Client: The target is an antibiotic biosynthesis monooxygenase from Actinomycetota, possibly just one domain of it: MIVRFWEARVAPGRLDEAVDWVHAHVLEMANQQGALRTELFTADADEATNNPARIVVLMRWAKKSAYLDPVIDTVAIERAHGWDFQSHG

The starting binder is a nanobody: QVQLVESGGGLVQPRGSLRLSCAASGFVDKIYSVSWYRQAPGKEREMVSTIYFRYGSTNYSDSVKGRFTISRDNAKNTVYLHMNSLKPEDTAVYYCNAFTPGGKPWGQGTQVTVSS

Folding the sequences together gives this model.
């Protein structure tokens, strides 16, 4: 099983907009392309540590897929990266 | 399939207002977002505003921010573009576009003309 870990740094004050974008452009597209399970997580900004809000999506695949992360076209997301991991469950 | 029909365009004076409607029909339960685009003669089609259906968040291009408002009436399957403080540069054919699992269908467009 392959798990794709996708993480986005959210622009200040734009978490709800970013979640809407990620749900539509990441989760729904992964599900359409046969992901076994998708999960969306958020972390609020933490002023004490100067950390921005973040979104994480985990996508579970039976095997390596042709799925490609979408191009970021929203100001709500400052940057994002994804990596594939082998599950050792 | 999702089908979109725009309405509400017309001739309006500068600083006037219009409300455009984008009525969705067909398989509307799977629409992720609706966007308004516009295309002026000799120019490329450009994004104006988007509304997302899950949490209702919205965005606007810099050229319309503060003057236009996008909204949704879920009961009527209709997205509105409320246009205020209209300028001659807002003259264009306005199109709505839906983002769906089956693709990104377009409406036929509605003409907005702002003249002195």
């Amino acid at each position: 099983m392959i798990v794709r870990f996708w993480e986005a740094r959210v622009a200040p004050g734009r978490l709800d907009e970013a979640v809407d974008w990620v749900h539509a452009h990441v989760l729904e597209m992964a599900n359409q392309q046969g992901a076994l399970r998708t999960e969306l997580f958020t972390a609020d900004a933490d002023e004490a540590t100067n950390n921005p809000a973040r979104i994480v999506v985990l996508m579970r695949w039976a095997k390596k897929s042709a799925y490609l992360d979408p191009v970021i076209d929203t100001v709500a997301i400052e940057r994002a990266h994804g990596w594939d991991f082998q599950s050792h469950g | 399939q999702v089908q979109l029909v725009e309405s509400g365009g017309g001739l309006v004076q500068p600083r006037g207002s219009l409300r455009l409607s984008c009525a969705a029909s067909g398989f509307v339960d799977k629409i992720y977002s609706v966007s308004w685009y516009r295309q002026a003669p000799g120019k490329e089609r450009e994004m104006v505003s988007t509304i997302y259906f899950r949490y209702g968040s919205t965005n606007y291009s810099d050229s319309v921010k503060g003057r236009f408002t996008i909204s949704r009436d879920n009961a009527k399957n209709t997205v509105y573009l409320h246009m205020n403080s209209l300028k001659p540069e807002d003259t264009a054919v306005y199109y709505c576009n839906a983002f769906t699992p089956g693709g990104k269908p377009w409406g036929q467009g509605t003409q907005v003309t702002v003249s002195s």

Where do they meet?

Consultant: Mainly along a helical stretch of the target from Asp16 to Gln32, which mixes acidic side chains with Trp21, Ala24, Met29 and histidines. The nanobody faces it with its binding loops, CDR1, CDR2 and CDR3, and its residues are numbered sequentially. Every structure and outcome here is computed, and none is confirmed by experiment.

Client: The first trial changes the binder's tyrosine 55 to phenylalanine and phenylalanine 99 to tyrosine. What happens?

Consultant: Tyr55, in CDR2, rests against the target's Val19 and Asp20, with a backbone hydrogen bond to Asp20. Phe99, in CDR3, lies on Ala24, His25 and Met29. The pair is disfavored by the calculation, and no reliable pose emerges. One change removes a hydroxyl and the other adds one, but their effects cannot be separated.

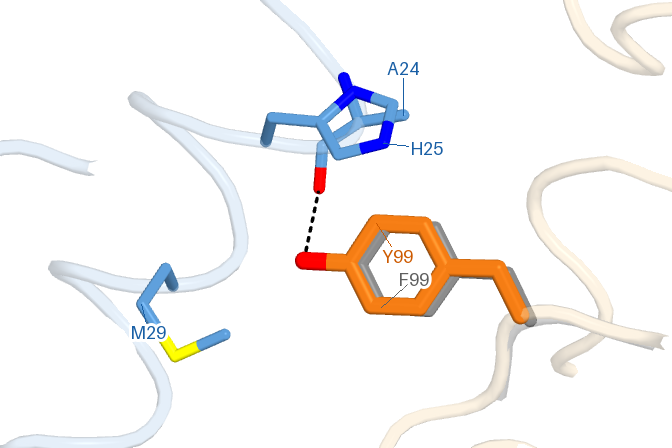
Phenylalanine 99 to tyrosine beside Ala24, His25 and Met29, with the old side chain gray, the new one orange and target residues blue. Dashes in these pictures mark polar contacts in a single prediction; some don't hold up in repeat predictions, and the text doesn't count them.

Client: What about serine 57 to arginine?

Consultant: Ser57, in CDR2, sits against the target's Glu17 and Asp20, hydrogen bonding to Asp20 through both backbone and side chain. Predicted affinity falls sharply, leaving the binder's placement uncertain. Arginine complements the nearby acids in charge, but is probably too long for this close approach.

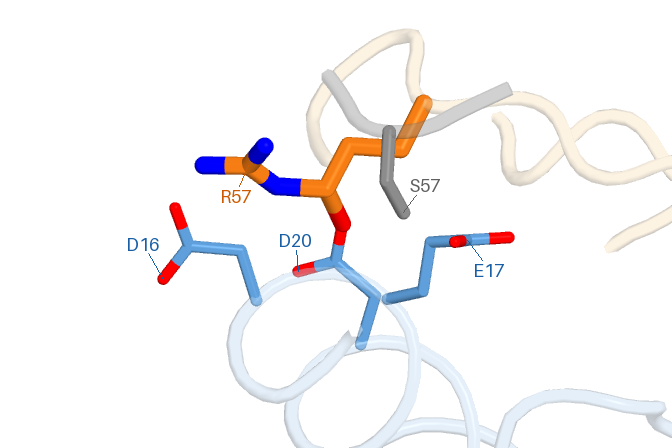
Serine 57 to arginine, with the target's Asp16, Glu17 and Asp20.

Client: And tyrosine 32 to leucine?

Consultant: This CDR1 tyrosine leans on the target's Ala24 and Glu28. Predicted binding is stronger, making this the current lead. Leucine keeps the same partners, although the binder's Pro101 loses its backbone hydrogen bond to Gln32. A compact nonpolar side chain may fit better, but the contacts do not explain the gain.

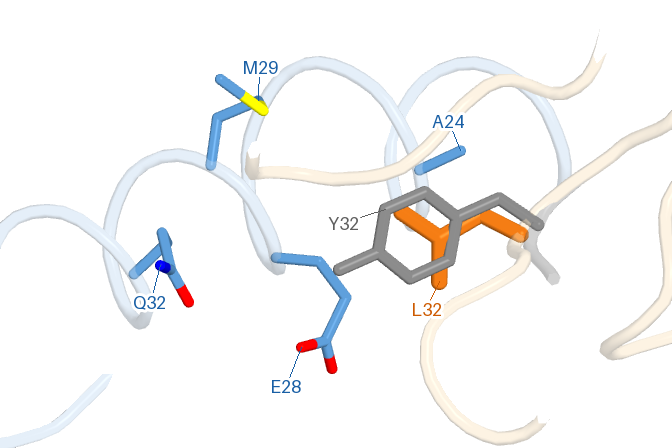
Tyrosine 32 to leucine, near the target's Ala24, Glu28, Met29 and Gln32.

Client: With Leu32 in place, how does glycine 56 to serine fare?

Consultant: Gly56, in CDR2, only grazes the target's Asp20. The change is predicted to be strongly deleterious, with no dependable pose. Glycine allows backbone angles that other residues resist, so the loop may need its flexibility or simply its small size.

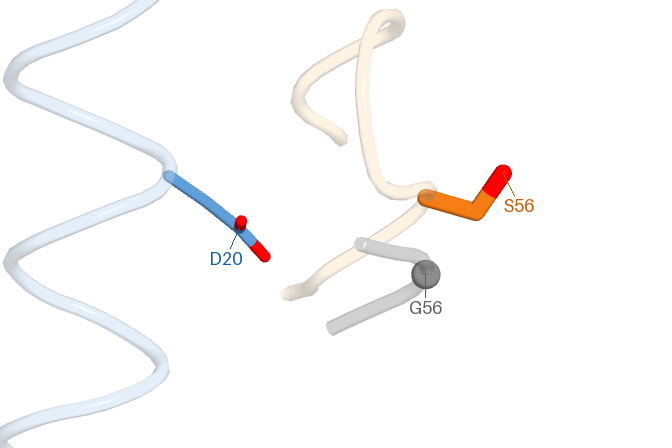
Glycine 56 to serine, beside the target's Asp20.

Client: Next is tyrosine 52 to phenylalanine.

Consultant: Tyr52, also in CDR2, covers the target's Asp20, Trp21, Ala24 and His25. The change is predicted to be neutral, so tyrosine stays. Phenylalanine keeps all but His25, and Pro101 regains its bond to Gln32. The ring seems to matter more than the hydroxyl.

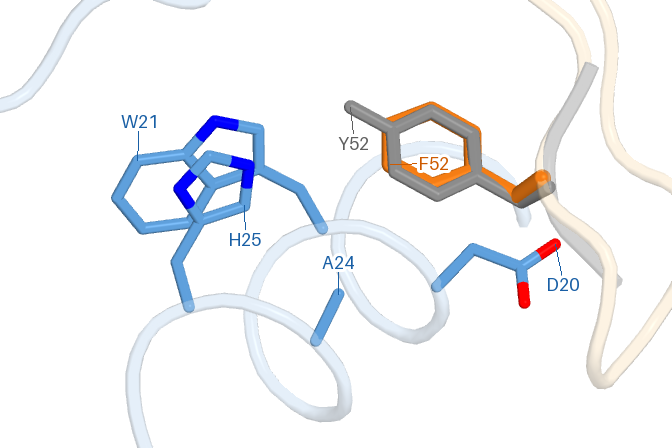
Tyrosine 52 to phenylalanine, against the target's Asp20, Trp21, Ala24 and His25.

Client: What does threonine 100 to asparagine do?

Consultant: Thr100, in CDR3, has no lasting contact with the target. Predicted affinity is lower. Asparagine finds no partner either, and the binder's Arg54 gains a hydrogen bond to His23, so the contacts leave the loss unexplained. An effect on loop shape is possible.

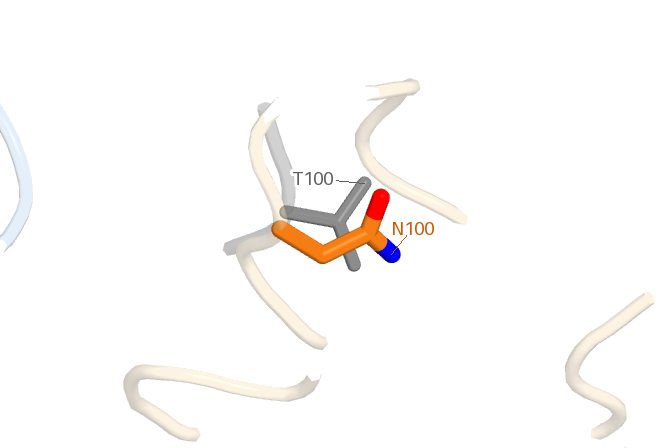
Threonine 100 to asparagine, with no target residue near enough to draw.

Client: How about tyrosine 52 to aspartate?

Consultant: That replaces the ring lying over Asp20, Trp21, Ala24 and His25. Predicted binding is weaker. The binder shifts, with Asp52 near the target's similarly charged Glu17. Arg54 gains a salt bridge to Asp20 but leaves His23, and Leu32 comes off Ala24 and Glu28. Lost packing and charge repulsion probably both contribute.

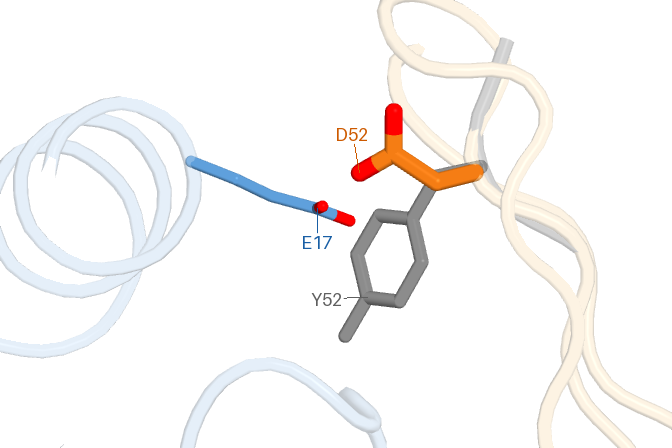
Tyrosine 52 to aspartate near the target's Glu17, with the old binder overlaid on the new pose.

Client: And tyrosine 52 to valine together with proline 101 to glycine?

Consultant: Tyr52 has those same partners, while Pro101, in CDR3, rests on the target's Gln32. The calculation heavily disfavors the pair and settles on no clear pose. Valine offers less surface and glycine may loosen CDR3, so either could be responsible.

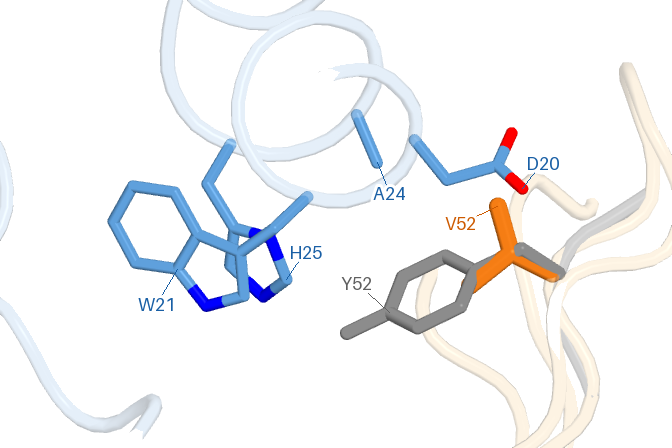
Tyrosine 52 to valine, overlaid on the earlier pose with the target's Asp20, Trp21, Ala24 and His25.

Client: What comes of asparagine 59 to tyrosine?

Consultant: Asn59, in CDR2, hydrogen bonds to the target's Glu17. Predicted affinity rises, and this becomes the current lead. Tyr59 lies across Asp16, Glu17 and Asp20, hydrogen bonding to Asp20 and the backbone of Asp16. A broad ring with a polar tip seems well suited to this acidic patch. Elsewhere, the binder's Asp62 and Lys104 form salt bridges with the target's Arg14 and Asp73 respectively, and Arg54 bonds to His23, while Tyr55 lets go of Val19 and Asp20.

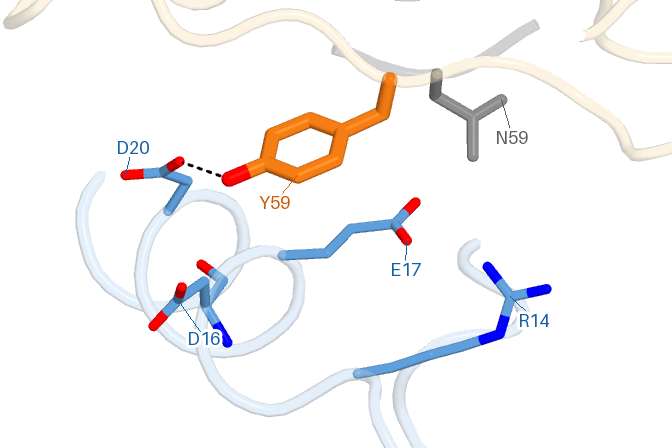
Asparagine 59 to tyrosine, among the target's Arg14, Asp16, Glu17 and Asp20.

Client: From the design with Leu32 and Tyr59, what about tyrosine 59 to asparagine plus lysine 104 to arginine?

Consultant: Tyr59 holds the acidic patch, and Lys104, in CDR3, pairs with Asp73. Predicted affinity drops. Asn59 returns to Glu17 and Tyr55 regains its contacts, but the bridge to Arg14 goes and Arg104 has no stable partner. Undoing the previous gain could account for this, so arginine's share is unclear.

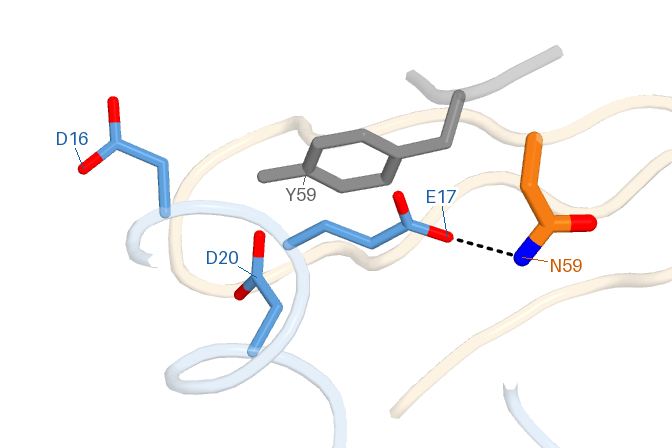
Tyrosine 59 to asparagine, with the target's Asp16, Glu17 and Asp20.

Client: And arginine 54 to leucine?

Consultant: Arg54, in CDR2, lies against the target's His23 and hydrogen bonds to it. The change is predicted to be deleterious. Leucine still touches His23 but cannot make that bond, and Asp62 loses its bridge to Arg14. A polar, positive tip probably suits this acidic surface better.

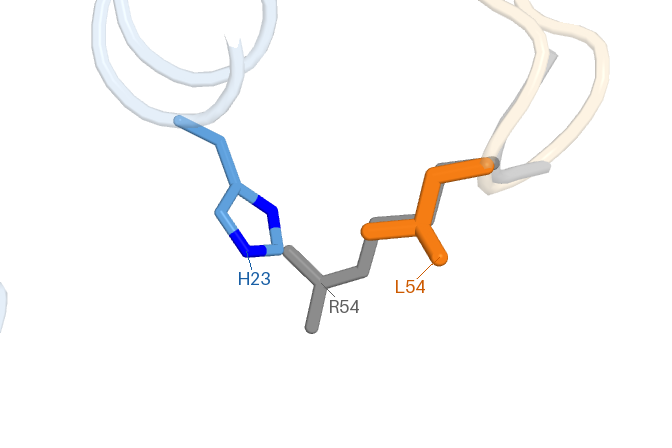
Arginine 54 to leucine, beside the target's His23.

Client: The next trial combines tyrosine 52 to arginine with tyrosine 59 to leucine.

Consultant: Tyr52 now covers Asp20, Trp21 and Ala24, while Tyr59 spans Asp16, Glu17 and Asp20. Predicted binding is much weaker, and the pose is unresolved. Removing both rings plausibly strips away too much packing, though neither change can be blamed individually.

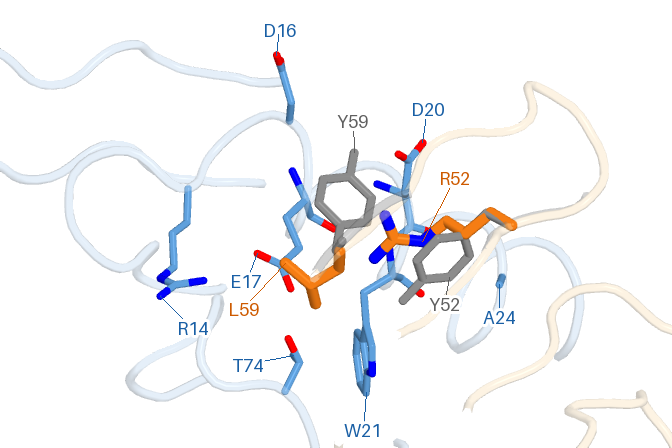
Tyrosine 52 to arginine and tyrosine 59 to leucine, overlaid on the earlier pose with the target's Arg14, Asp16, Glu17, Asp20, Trp21, Ala24 and Thr74.

Client: What about tyrosine 52 to tryptophan?

Consultant: Again the old ring sits on Asp20, Trp21 and Ala24. Predicted affinity falls steeply. The binder moves, Trp52 touches Glu17, Asp20 and Trp21, and Tyr59 loses its hydrogen bonds and its packing on Asp16. Since phenylalanine is tolerated and aspartate is not, the spot appears to suit an aromatic ring of about tyrosine's size.

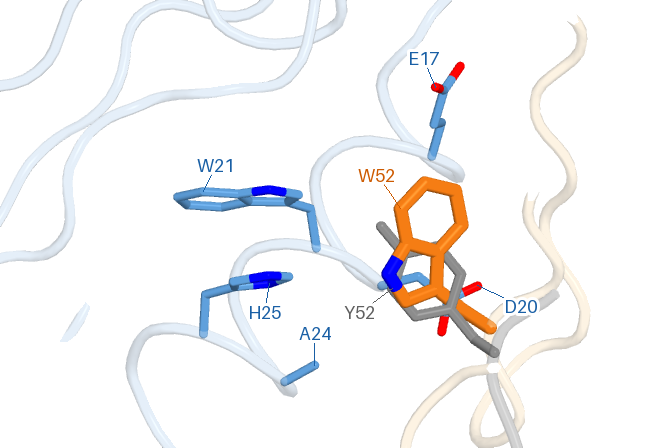
Tyrosine 52 to tryptophan, with the target's Glu17, Asp20, Trp21, Ala24 and His25.

Client: How does tyrosine 59 to lysine fare?

Consultant: Tyr59 both packs and hydrogen bonds along Asp16, Glu17 and Asp20. The change is strongly disfavored by the calculation. In a shifted pose, Lys59 merely brushes Asp73, and the bridges to Arg14 and Asp73 disappear, though Tyr52 picks up His25 and Tyr55 reaches Val19. Opposite charge is apparently no substitute for the ring's fit.

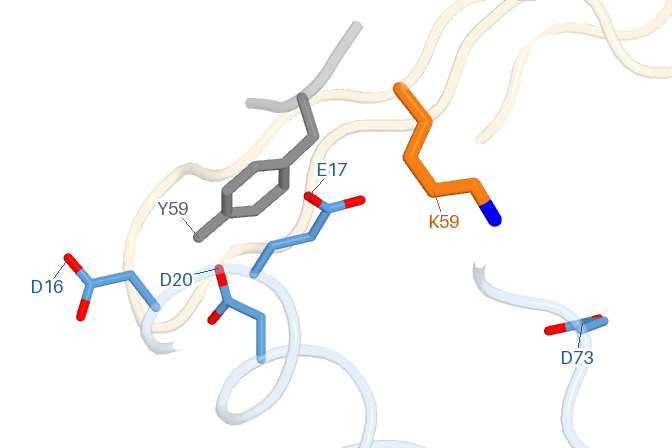
Tyrosine 59 to lysine, with the target's Asp16, Glu17, Asp20 and Asp73.

Client: And serine 57 to arginine alongside tyrosine 59 to valine?

Consultant: Both old residues hydrogen bond to Asp20, and Tyr59 also holds Asp16 and Glu17. Predicted affinity is far lower, with no trustworthy pose. Arg57 alone has a similar effect in the starting design, so this says little about valine.

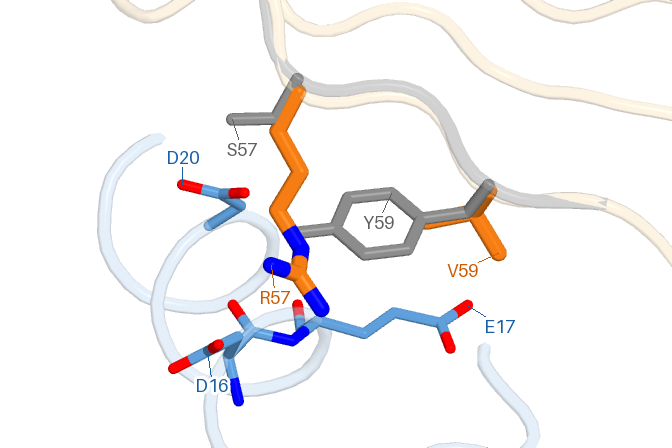
Serine 57 to arginine and tyrosine 59 to valine, overlaid on the earlier pose with the target's Asp16, Glu17 and Asp20.

Client: What about arginine 54 to lysine with serine 57 to glutamate?

Consultant: Arg54 bonds to the target's His23, and Ser57 to Asp20. The pair is predicted to be highly deleterious, and the binder has no well-defined position. Glutamate would bring bulk and negative charge up against Asp20, a plausible cause, but lysine may contribute too.

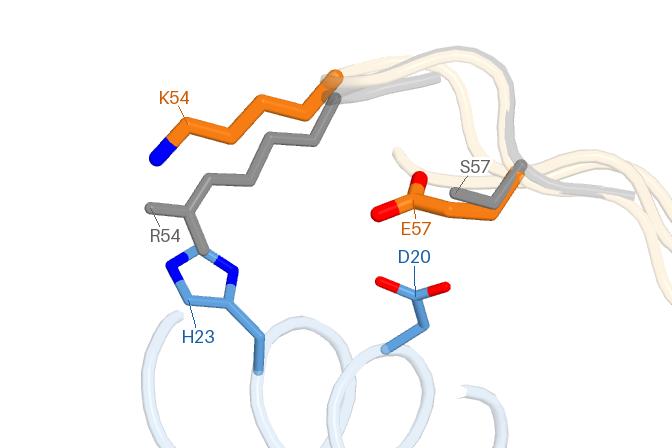
Arginine 54 to lysine and serine 57 to glutamate, overlaid on the earlier pose with the target's Asp20 and His23.

Client: And tyrosine 59 to histidine?

Consultant: The tyrosine reaches from Asp20 across Glu17 to the backbone of Asp16. Predicted binding weakens greatly. Histidine still touches Glu17 and bonds to Asp20, and Arg54 gains a salt bridge with Glu28, but contact with Asp16 is lost. The smaller ring probably cannot span the patch.

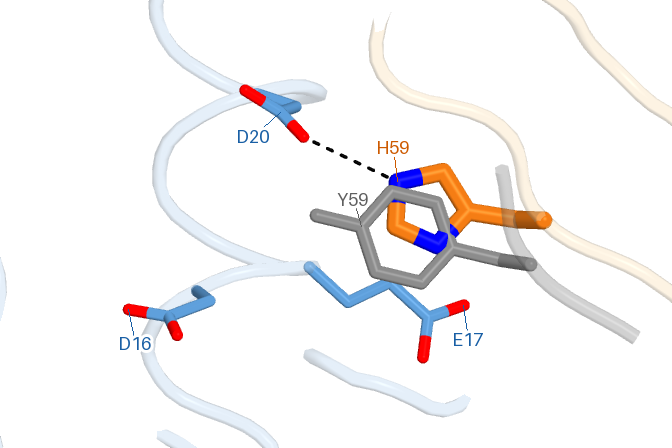
Tyrosine 59 to histidine, beside the target's Asp16, Glu17 and Asp20.

Client: What happens with tyrosine 59 to asparagine and lysine 104 to tyrosine?

Consultant: Tyr59 lies on the acidic patch, and Lys104 bridges to Asp73. Predicted affinity falls a long way, and no convincing pose remains. Earlier designs with Asn59 hold a pose with lysine or arginine at 104, which suggests that tyrosine there adds to the damage, perhaps by removing the positive charge.

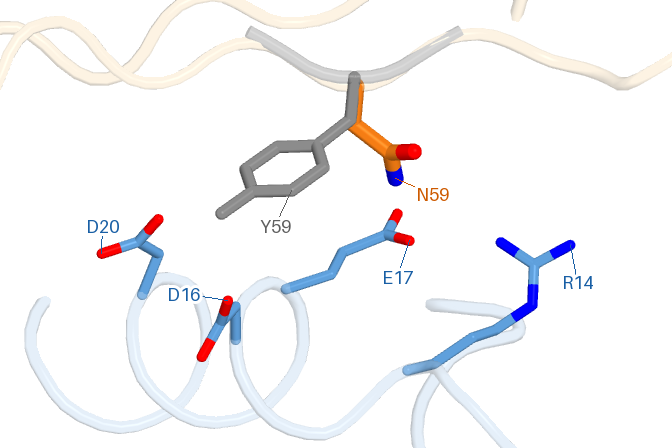
Tyrosine 59 to asparagine, overlaid on the earlier pose with the target's Arg14, Asp16, Glu17 and Asp20.

Client: How about tyrosine 55 to serine with proline 101 to phenylalanine?

Consultant: In the current lead, Tyr55 has no consistent partner and Pro101 rests on the target's Gln32. The pair is favored by the calculation and is carried forward. Ser55 hydrogen bonds to Asp20, while Phe101 spreads over Glu28, Met29 and Gln32. Arg54 trades its bond to His23 for a salt bridge with Asp20. Added polar contact and broader packing could both help, and neither change can claim the credit alone.

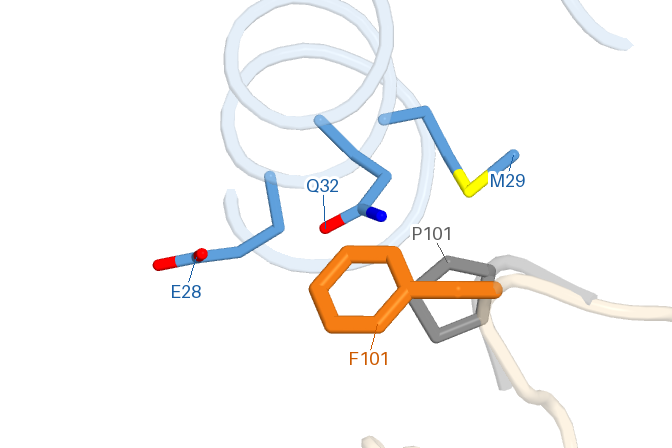
Proline 101 to phenylalanine, against the target's Glu28, Met29 and Gln32.

Client: Which design is best overall?

Consultant: The one carrying Leu32, Ser55, Tyr59 and Phe101. Its predicted binding is far stronger than the starting design's, and its interface is modelled with confidence.

Its sequence is: QVQLVESGGGLVQPRGSLRLSCAASGFVDKILSVSWYRQAPGKEREMVSTIYFRSGSTYYSDSVKGRFTISRDNAKNTVYLHMNSLKPEDTAVYYCNAFTFGGKPWGQGTQVTVSS

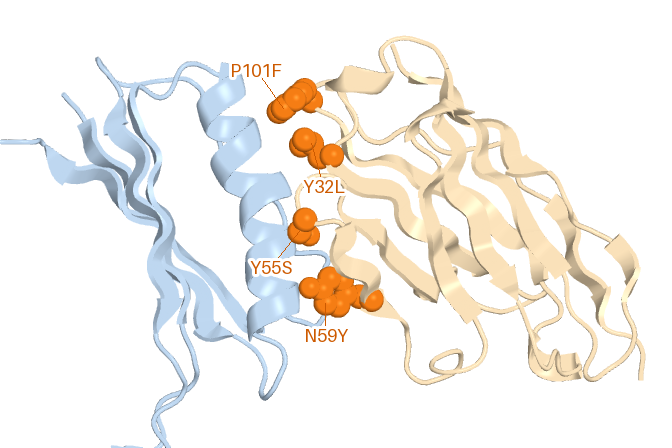
The whole final complex, with the target pale blue, the binder pale orange and side chains that differ from the start as orange spheres.

Client: So what does this target want from a binder?

Consultant: The predictions favor a CDR2 built around the target's Asp20. The binder's small polar Ser55 and Ser57 hydrogen bond to it, Arg54 supplies a salt bridge, and Gly56 probably preserves the loop's shape. Position 59 does best with tyrosine, which reaches across to Asp16, while position 52 accepts tyrosine or phenylalanine over Trp21 and Ala24.

Farther along the helix, the favored design uses nonpolar packing: Leu32 on Ala24 and Glu28, Phe99 on Ala24, His25 and Met29, and Phe101 on Glu28, Met29 and Gln32. Lys104 adds a positive charge beside Asp73. Thr100 is worth keeping despite its lack of contacts.

The predictions argue against long side chains at 57, serine at 56, leucine at 54, aspartate or tryptophan at 52, and giving up tyrosine at 59. Although the site is acidic, adding positive charge at 57 or 59 lowers predicted affinity, so fit and hydrogen-bond geometry appear to come first.